The starting design is a nanobody directed against the dTTP/UTP pyrophosphatase of a TACK group archaeon.

Target sequence: MDEKIIILVSSSPRRSEILKKFKFKYKTLTPKIEEEIEGDPIEVVKRNAKKKVLDNLNTDLLGLYVGVDTIVYIDGKIIGKPKSLEEAREILRKLSGKKHKVISGIYIYDNIRGIEKFSYIETEVKLKELSEKELEWYVSTGEPMDAAGGYKIQGLGGLFIEWINGDYYNVVGLPINKLYNMIMELGLNPMEFMENNL

Starting nanobody: QVQLQESGGGLVQPGGSLRLSCAASGLTVSTNTVSWYRQAPGKERELVATTIPIDDHKQYADSVKGRFTISRDNAKNTVSLQMNSLKPEDTAVYYCNLLRNSGGRATKYWGQGTQVTVSS

Computed backbone of the complex, before any changes:
């Protein structure tokens, strides 16, 4: 049996949609995880991504387990998902008119070979200055609540992005080029994890 | 030849404790993922606890968190499951499972099982 499949451990529909867009063969598992937001940002995304995977390994489901953690980093502080609409407002006011980094950690565990790999990627993002009317409208849509930093570049939040310097898919939530390269660095052929292309 | 042998099952009253042991021969537990599964009559087998060599990471089913502890004894080549605060719903045959990673393949090995009965 060929076990060339991605097992994405994520509750984010955006991450599975990216895998589907690039025609990866995948299954999803939903993590139960406490999000750590203190300490060095690279160590935070590493620990969170790794914990998602290791807490959800299933010896009856063989494949390449992938965990991802994505944070927003500004002024020496890590910003996760808003816990309330009021927190979303506070976050968006903090990002308004400023540059910030979107940092993702990717952790892979190949439970066929028992091999692990971690990598990270940073992308710089600039938001326009938000008027209070723009901010209140965007928060009222509910879109901020399931995204680190309180915005989605691929959704309505895209109206507010002046520019990015880095990987668009990292800002969406799954740095697909990094994942592709990590599969190669593991000595695997990424095309074997994909459906046939036309 | 790889063999896994469970021991330590038995009859215990609710609230009691048992310690299961899985002894491995033919390969080492220190470098392999070892899990405990259980199967109650008429139910599908379910994962209870796993110990992973990476960082000695451990995971537990929600139903046993805080009550069960998996541990590895590399010198004795065993993995144990300490079961505290046992409930009637913990009644099942408990199986040790080892996932061996060798030659680009993963092979599962199973023990014969040990019965745990929690009853007053």

All structures and binding effects described here are computed, not measured. Residues are numbered sequentially along each chain, not by an antibody scheme.

The nanobody sits on the target mainly through two loops. In CDR2, Ile52, Ile54 and His57 rest against target Leu54, Leu57, Tyr109 and Glu116, while binder Asp55 forms a salt bridge with target Lys50 and binder Gln59 hydrogen-bonds to the target backbone. In CDR3, Leu99, Asn101, Ala106 and Lys108 meet the target loops around Thr59 and Ile112. From the framework, Tyr37 hydrogen-bonds to target Thr59 and Asp62 pairs with target Lys32. Each step edits the best design so far, called the reference, and is compared with it.

## Step 1: G104I/A106Y

The binder is altered by G104I/A106Y, and its predicted grip on the target is greatly loosened. In the reference CDR3, Gly104 grazes target Ile112 and Arg113, and Ala106 lies against target Leu62 and Ile112. The variant cannot be placed reliably, perhaps because the loop lacks room for one or both larger side chains.

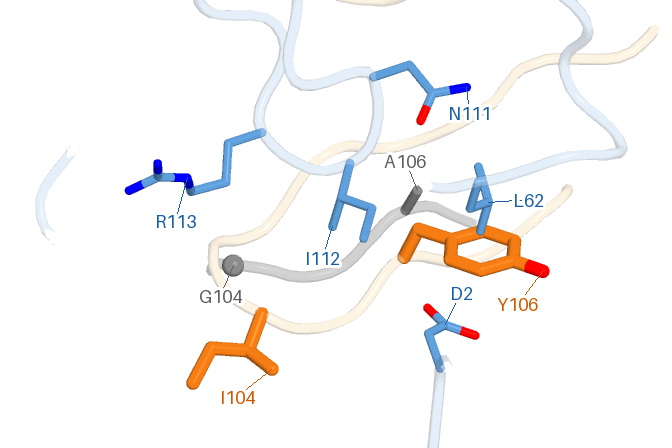
G104I and A106Y near target Leu62, Ile112 and Arg113, with old side chains gray, new ones orange and target residues blue. The close-ups each come from a single predicted structure, whose polar contacts are dashed; the text follows the consensus of the predictions, so the two can differ.

## Step 2: D55Y/L99I

In the D55Y/L99I variant, the modelled bond with the target is much weaker than in the reference. Tyrosine removes the charge that pairs with target Lys50, and isoleucine reshapes a CDR3 side chain resting on target Thr59 and Leu62. No dependable complex emerges, and either edit could be responsible.

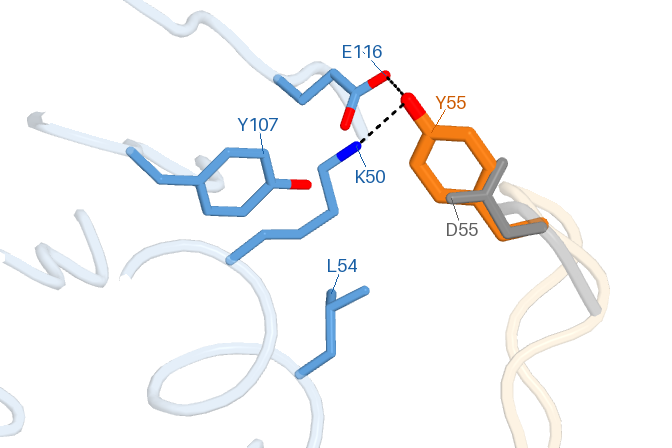
D55Y beside target Lys50, Tyr107 and Glu116.

## Step 3: D55L/N101E/K108H

D55L/N101E/K108H is predicted to be strongly unfavorable for binding. It replaces the partners of target Lys50 and Asp60, along with the asparagine that hydrogen-bonds to the backbone of target Asn111 and Ile112. Lost charge pairing is a plausible cause, although the new contacts are uncertain.

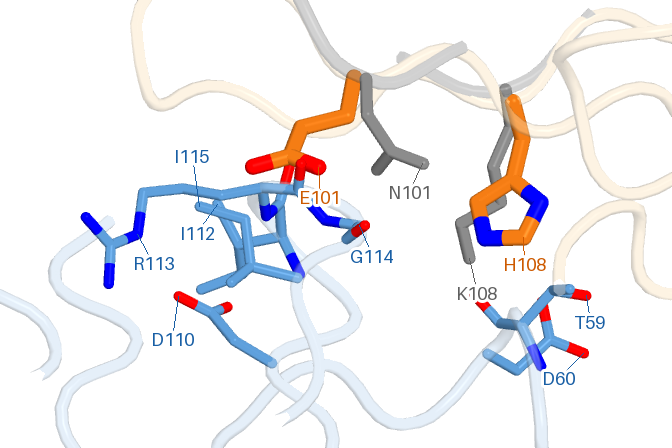
N101E and K108H overlaid on the reference pose, near target Thr59, Asp60, Ile112 and Arg113.

## Step 4: I54K/A106H

With I54K/A106H, the binder's computed grip becomes far looser. Lysine puts a charge where binder Ile54 lies against target Tyr109 and Glu116, and histidine puts a ring where binder Ala106 meets target Leu62 and Ile112. The binding geometry is unresolved, so a poor fit at either site remains an inference.

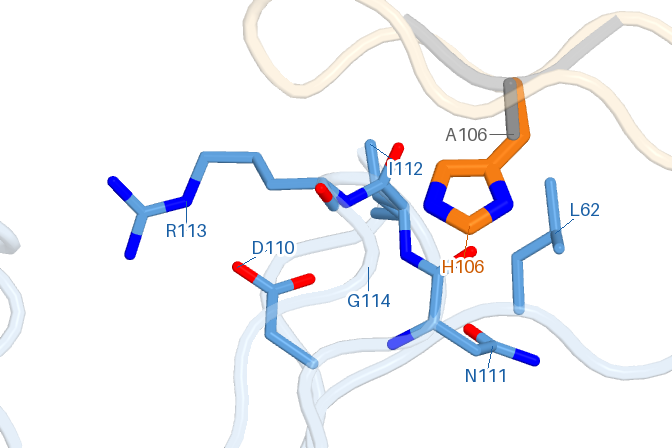
A106H overlaid on the reference pose, near target Leu62 and Ile112.

## Step 5: N101D

In the N101D variant, the predicted bond is stronger than in the reference. The aspartate stays against target Ile112 and Arg113 but gives up the asparagine's hydrogen bonds to the target backbone. Its negative charge may suit the neighborhood of Arg113, though no salt bridge appears.

Contacts also shift elsewhere. Binder Ile52 reaches target Tyr109, binder Gln59 bonds to the backbone of target Asp55, and the binder's own Asp55 approaches the like-charged target Glu116. Binder His57, Asp62 and Asn97 lose polar links to target Asp55, Lys32 and Thr59, respectively. This mixed exchange does not clearly explain the gain. N101D is carried forward.

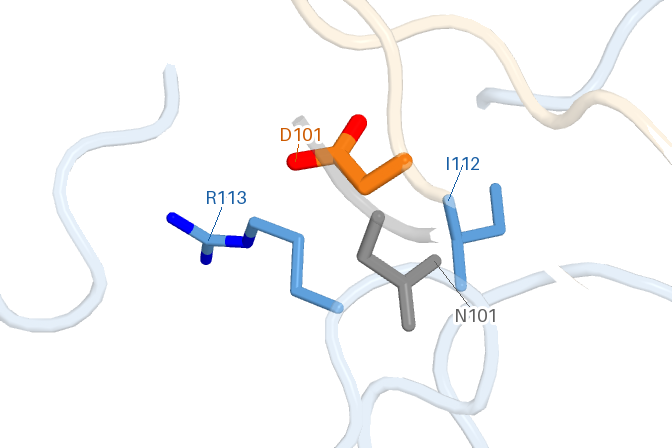
N101D beside target Ile112 and Arg113, with the earlier binder overlaid on the new pose.

## Step 6: T33L/R105Y

T33L/R105Y is computed to be highly unfavorable for binding. Thr33 in CDR1 only brushes target Thr59 and Tyr109, and Arg105 in CDR3 has no stable partner on the target. These sparse contacts do not explain why the variant lacks a credible placement.

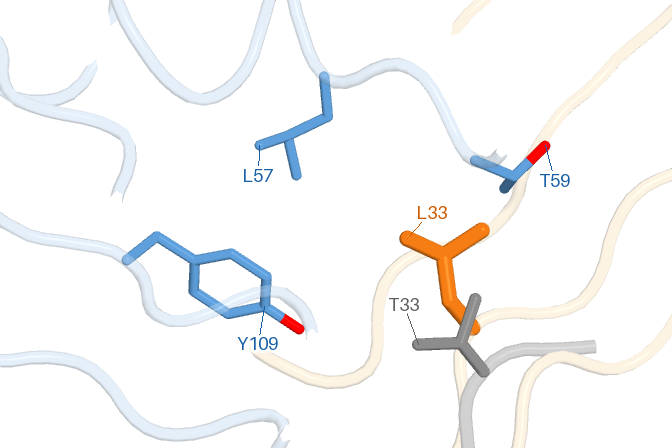
T33L near target Leu57, Thr59 and Tyr109.

## Step 7: Q59L/K108L

The binder receives Q59L/K108L, and its modelled hold slackens sharply. Binder Gln59 hydrogen-bonds to the backbone of target Asp55 and Leu57, while binder Lys108 bonds to the backbone of target Thr59 and pairs with target Asp60. Leucine side chains can do none of this, which may be why no clear binding mode remains.

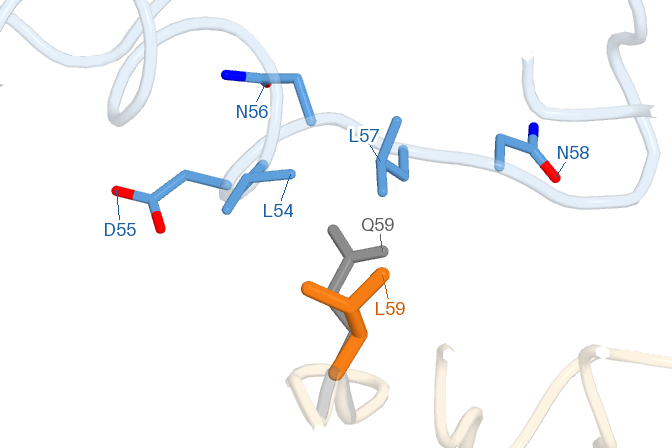
Q59L overlaid on the reference pose, beside target Asp55, Asn56 and Leu57.

## Step 8: S35K/H57W

In the S35K/H57W variant, binding is expected to be far weaker than in the reference. Binder Ser35 lightly touches target Thr59, and binder His57 rests on target Leu54 and hydrogen-bonds to its backbone. Both replacements are larger and could crowd the interface, but the model is too uncertain to show this.

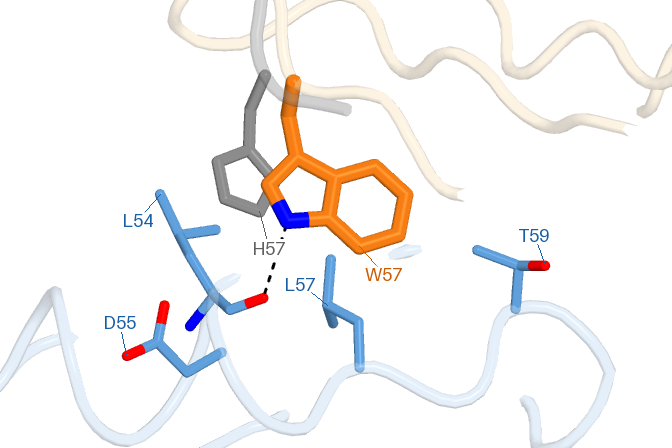
H57W near target Leu54, Asp55 and Leu57.

## Step 9: T33I/D55E/G104T

T33I/D55E/G104T is very unfavorable for predicted binding, and leaves the nanobody's position in doubt. Binder Thr33 and Gly104 make only glancing contacts in the reference. Glutamate preserves the charge facing target Lys50, so keeping that charge is not sufficient here. Its extra length, or either new branched side chain, may fit poorly.

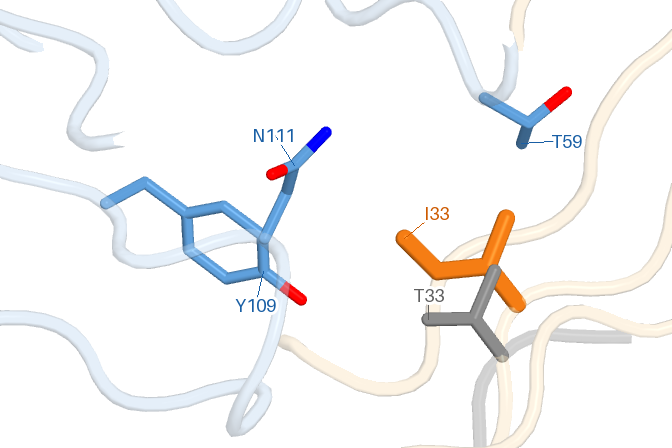
T33I near target Thr59, Tyr109 and Asn111.

## Step 10: K58T/R100S/D101P

The binder is altered by K58T/R100S/D101P, and its predicted grip is thereby tightened. Binder positions 58 and 100 have no lasting target contact before or after. Pro101 lies against target Ile112 and Arg113 as the aspartate does, and binder Pro53 gains a contact with target Gly114. Proline restricts the backbone and may steady CDR3 in its bound shape, but this step cannot separate the edits. All three enter the reference.

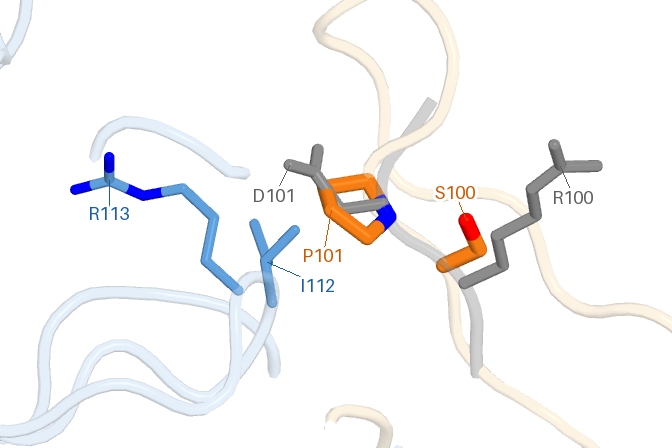
D101P and R100S with target Ile112 and Arg113.

## Step 11: I54W/Q59I/K108S

In the I54W/Q59I/K108S variant, the computed bond is much weaker than in the reference, with no trustworthy arrangement of the partners. Tryptophan adds bulk against target Tyr109 and Glu116, isoleucine cannot hydrogen-bond to the backbone of target Leu57, and serine cannot form a salt bridge with target Asp60. Any of these could contribute.

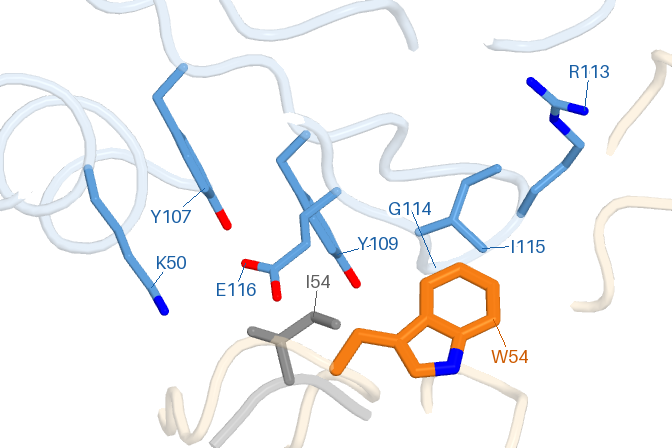
I54W overlaid on the reference pose, near target Tyr107, Tyr109 and Glu116.

## Step 12: Q59W

Q59W is predicted to be strongly unfavorable for binding. Glutamine lies against target Leu57 and hydrogen-bonds to its backbone, whereas tryptophan merely skims target Asp55 and Leu57. Binder Pro53 also loses its contact with target Gly114. This isolated edit suggests that the exposed target backbone suits a slender, flexible amide better than a large ring.

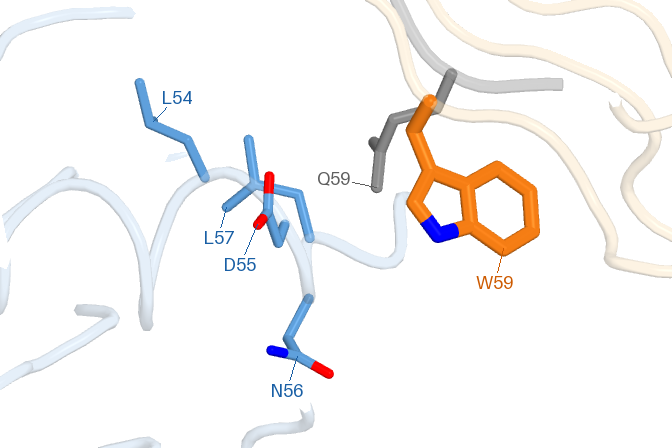
Q59W beside target Leu54, Asp55, Asn56 and Leu57.

## Step 13: I52V

The edit I52V loosens the binder's modelled grip drastically. Binder Ile52 touches both Leu57 and Tyr109 of the target, and valine is similar in chemistry but one carbon smaller. The variant has no well-defined placement, but the size of the loss suggests that isoleucine's full reach is needed to span this hydrophobic patch.

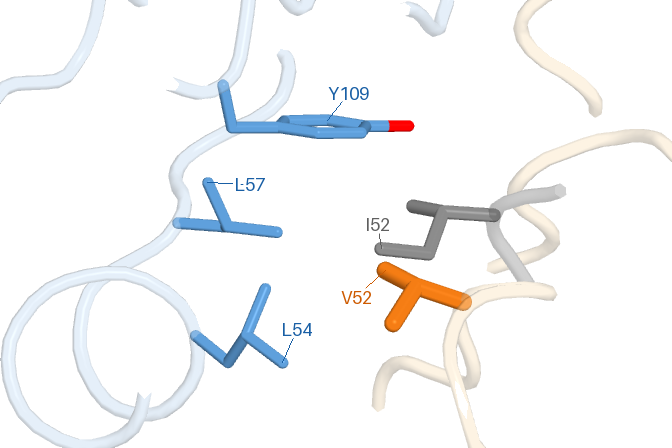
I52V near target Leu54, Leu57 and Tyr109.

## Step 14: I54V/K108R

In the I54V/K108R variant, the predicted bond is stronger than in the reference. Valine retains the contacts with target Tyr109 and Glu116. Arginine keeps the hydrogen bond to the backbone of target Thr59 and adds one to its side chain, while the salt bridge with target Asp60 is lost. Arginine's broad hydrogen-bonding group may suit this loop, although the smaller valine could also account for the gain. Both edits are carried forward.

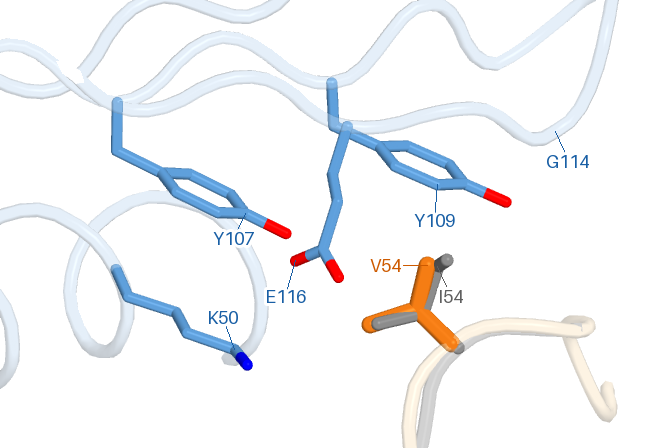
I54V beside target Tyr109 and Glu116.

## Step 15: P53E/V54F/A106V

P53E/V54F/A106V is computed to be severely unfavorable for binding. Glutamate replaces the rigid proline against target Gly114, and phenylalanine enlarges the residue facing target Tyr109. Valine adds branching at binder Ala106, which in the reference touches target Ile112 and makes a backbone hydrogen bond with target Asp2. Crowding or a changed CDR2 shape is plausible, but there is no reliable complex to inspect.

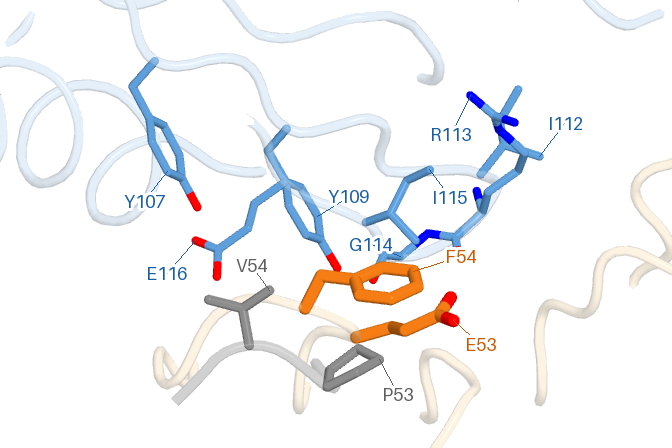
P53E and V54F overlaid on the reference pose, near target Tyr109, Gly114 and Glu116.

## Step 16: T58K

The binder is altered by T58K, and its expected grip stays about as it was. Neither threonine nor the restored lysine makes steady contact with the target. The gain in step 10 therefore probably comes from R100S, D101P or both. The reference keeps Thr58.

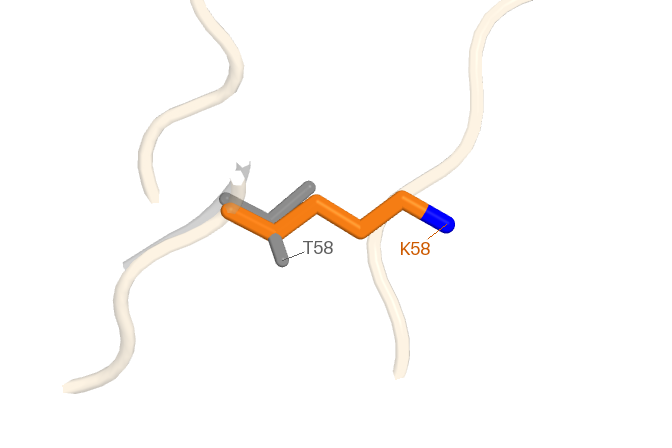
T58K, with no target residue close enough to be drawn.

## Step 17: Q59Y/L99I/P101K

In the Q59Y/L99I/P101K variant, modelled binding is far weaker than in the reference, and the interface is ill defined. Tyrosine replaces the amide that now bonds to the backbone of target Leu54, Asp55 and Leu57. Lysine removes proline's constraint and could bring positive charge near target Arg113. Binder Leu99 makes only faint contacts, but a cost from its edit cannot be excluded.

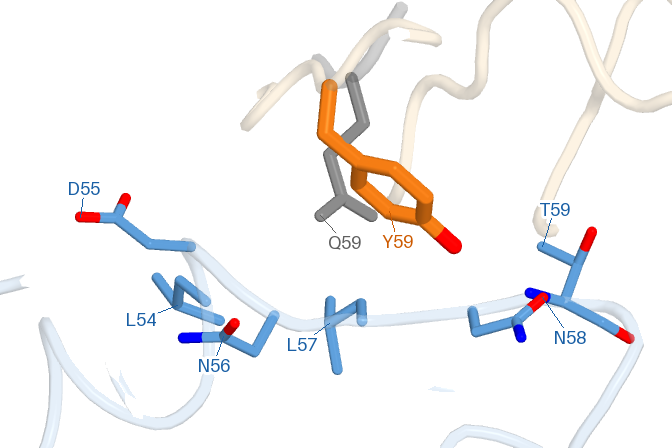
Q59Y near target Leu54, Asp55 and Leu57.

## Step 18: T33V/A106I

T33V/A106I is predicted to be highly unfavorable for binding. Valine removes a hydroxyl near target Thr59, Tyr109 and Asn111, and isoleucine adds bulk beside target Asp2 and Ile112. The new contacts cannot be determined, though crowding would be consistent with every other enlargement of binder Ala106.

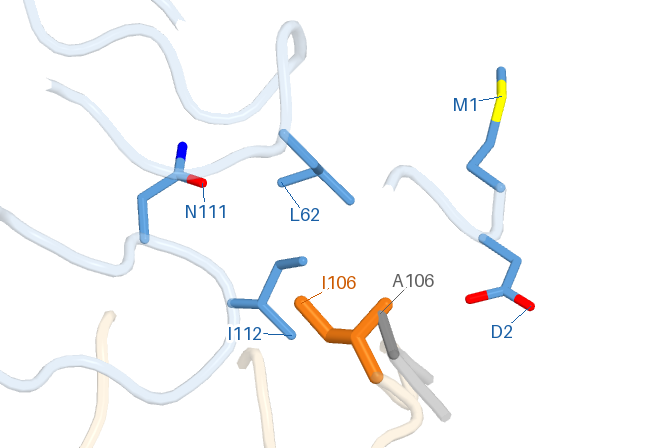
A106I near target Asp2, Leu62 and Ile112.

## The final design and what the target favors

The best design overall is the reference from step 14, which differs from the start by I54V/K58T/R100S/N101P/K108R. Its predicted binding is far better than that of the starting nanobody, and its interface is modelled with confidence.

Final sequence: QVQLQESGGGLVQPGGSLRLSCAASGLTVSTNTVSWYRQAPGKERELVATTIPVDDHTQYADSVKGRFTISRDNAKNTVSLQMNSLKPEDTAVYYCNLLSPSGGRATRYWGQGTQVTVSS

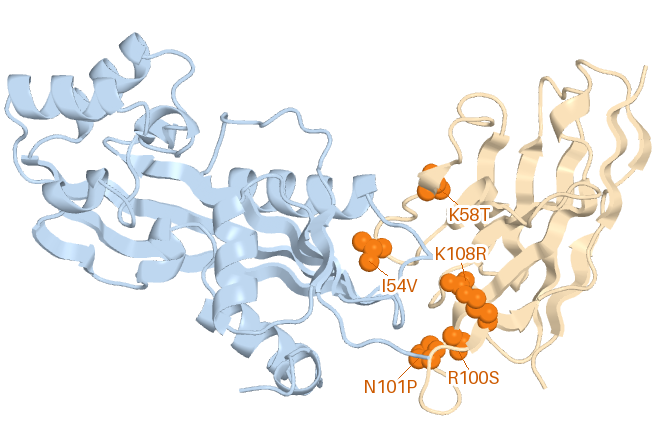
The whole final complex, with the target pale blue, the binder pale orange and side chains that differ from the start as orange spheres.

The predictions favor a CDR2 with closely sized nonpolar side chains: Ile52 spanning target Leu57 and Tyr109, Pro53 against target Gly114, and a compact Val54 on target Tyr109 and Glu116. Polar binder residues complete this surface, with Asp55 pairing with target Lys50, and His57 and Gln59 bonding to the target backbone between Leu54 and Leu57. In CDR3, they favor Pro101 against target Ile112 and Arg113, accompanied by Ser100, together with a small Ala106 and a long hydrogen-bond donor such as Arg108 at target Thr59. Framework Tyr37 and Leu47 add contacts with target Asp60 and Thr59, though neither is tested by an edit.

The clearest changes to avoid in the binder are shortening Ile52 and replacing Gln59 with a bulky ring, since each alone causes a large predicted loss. The predictions also disfavor enlarging Ala106, placing aromatic or charged residues at position 54, replacing Asp55 or Gly104, and making Thr33 nonpolar, but these warnings rest on combined edits and are less certain.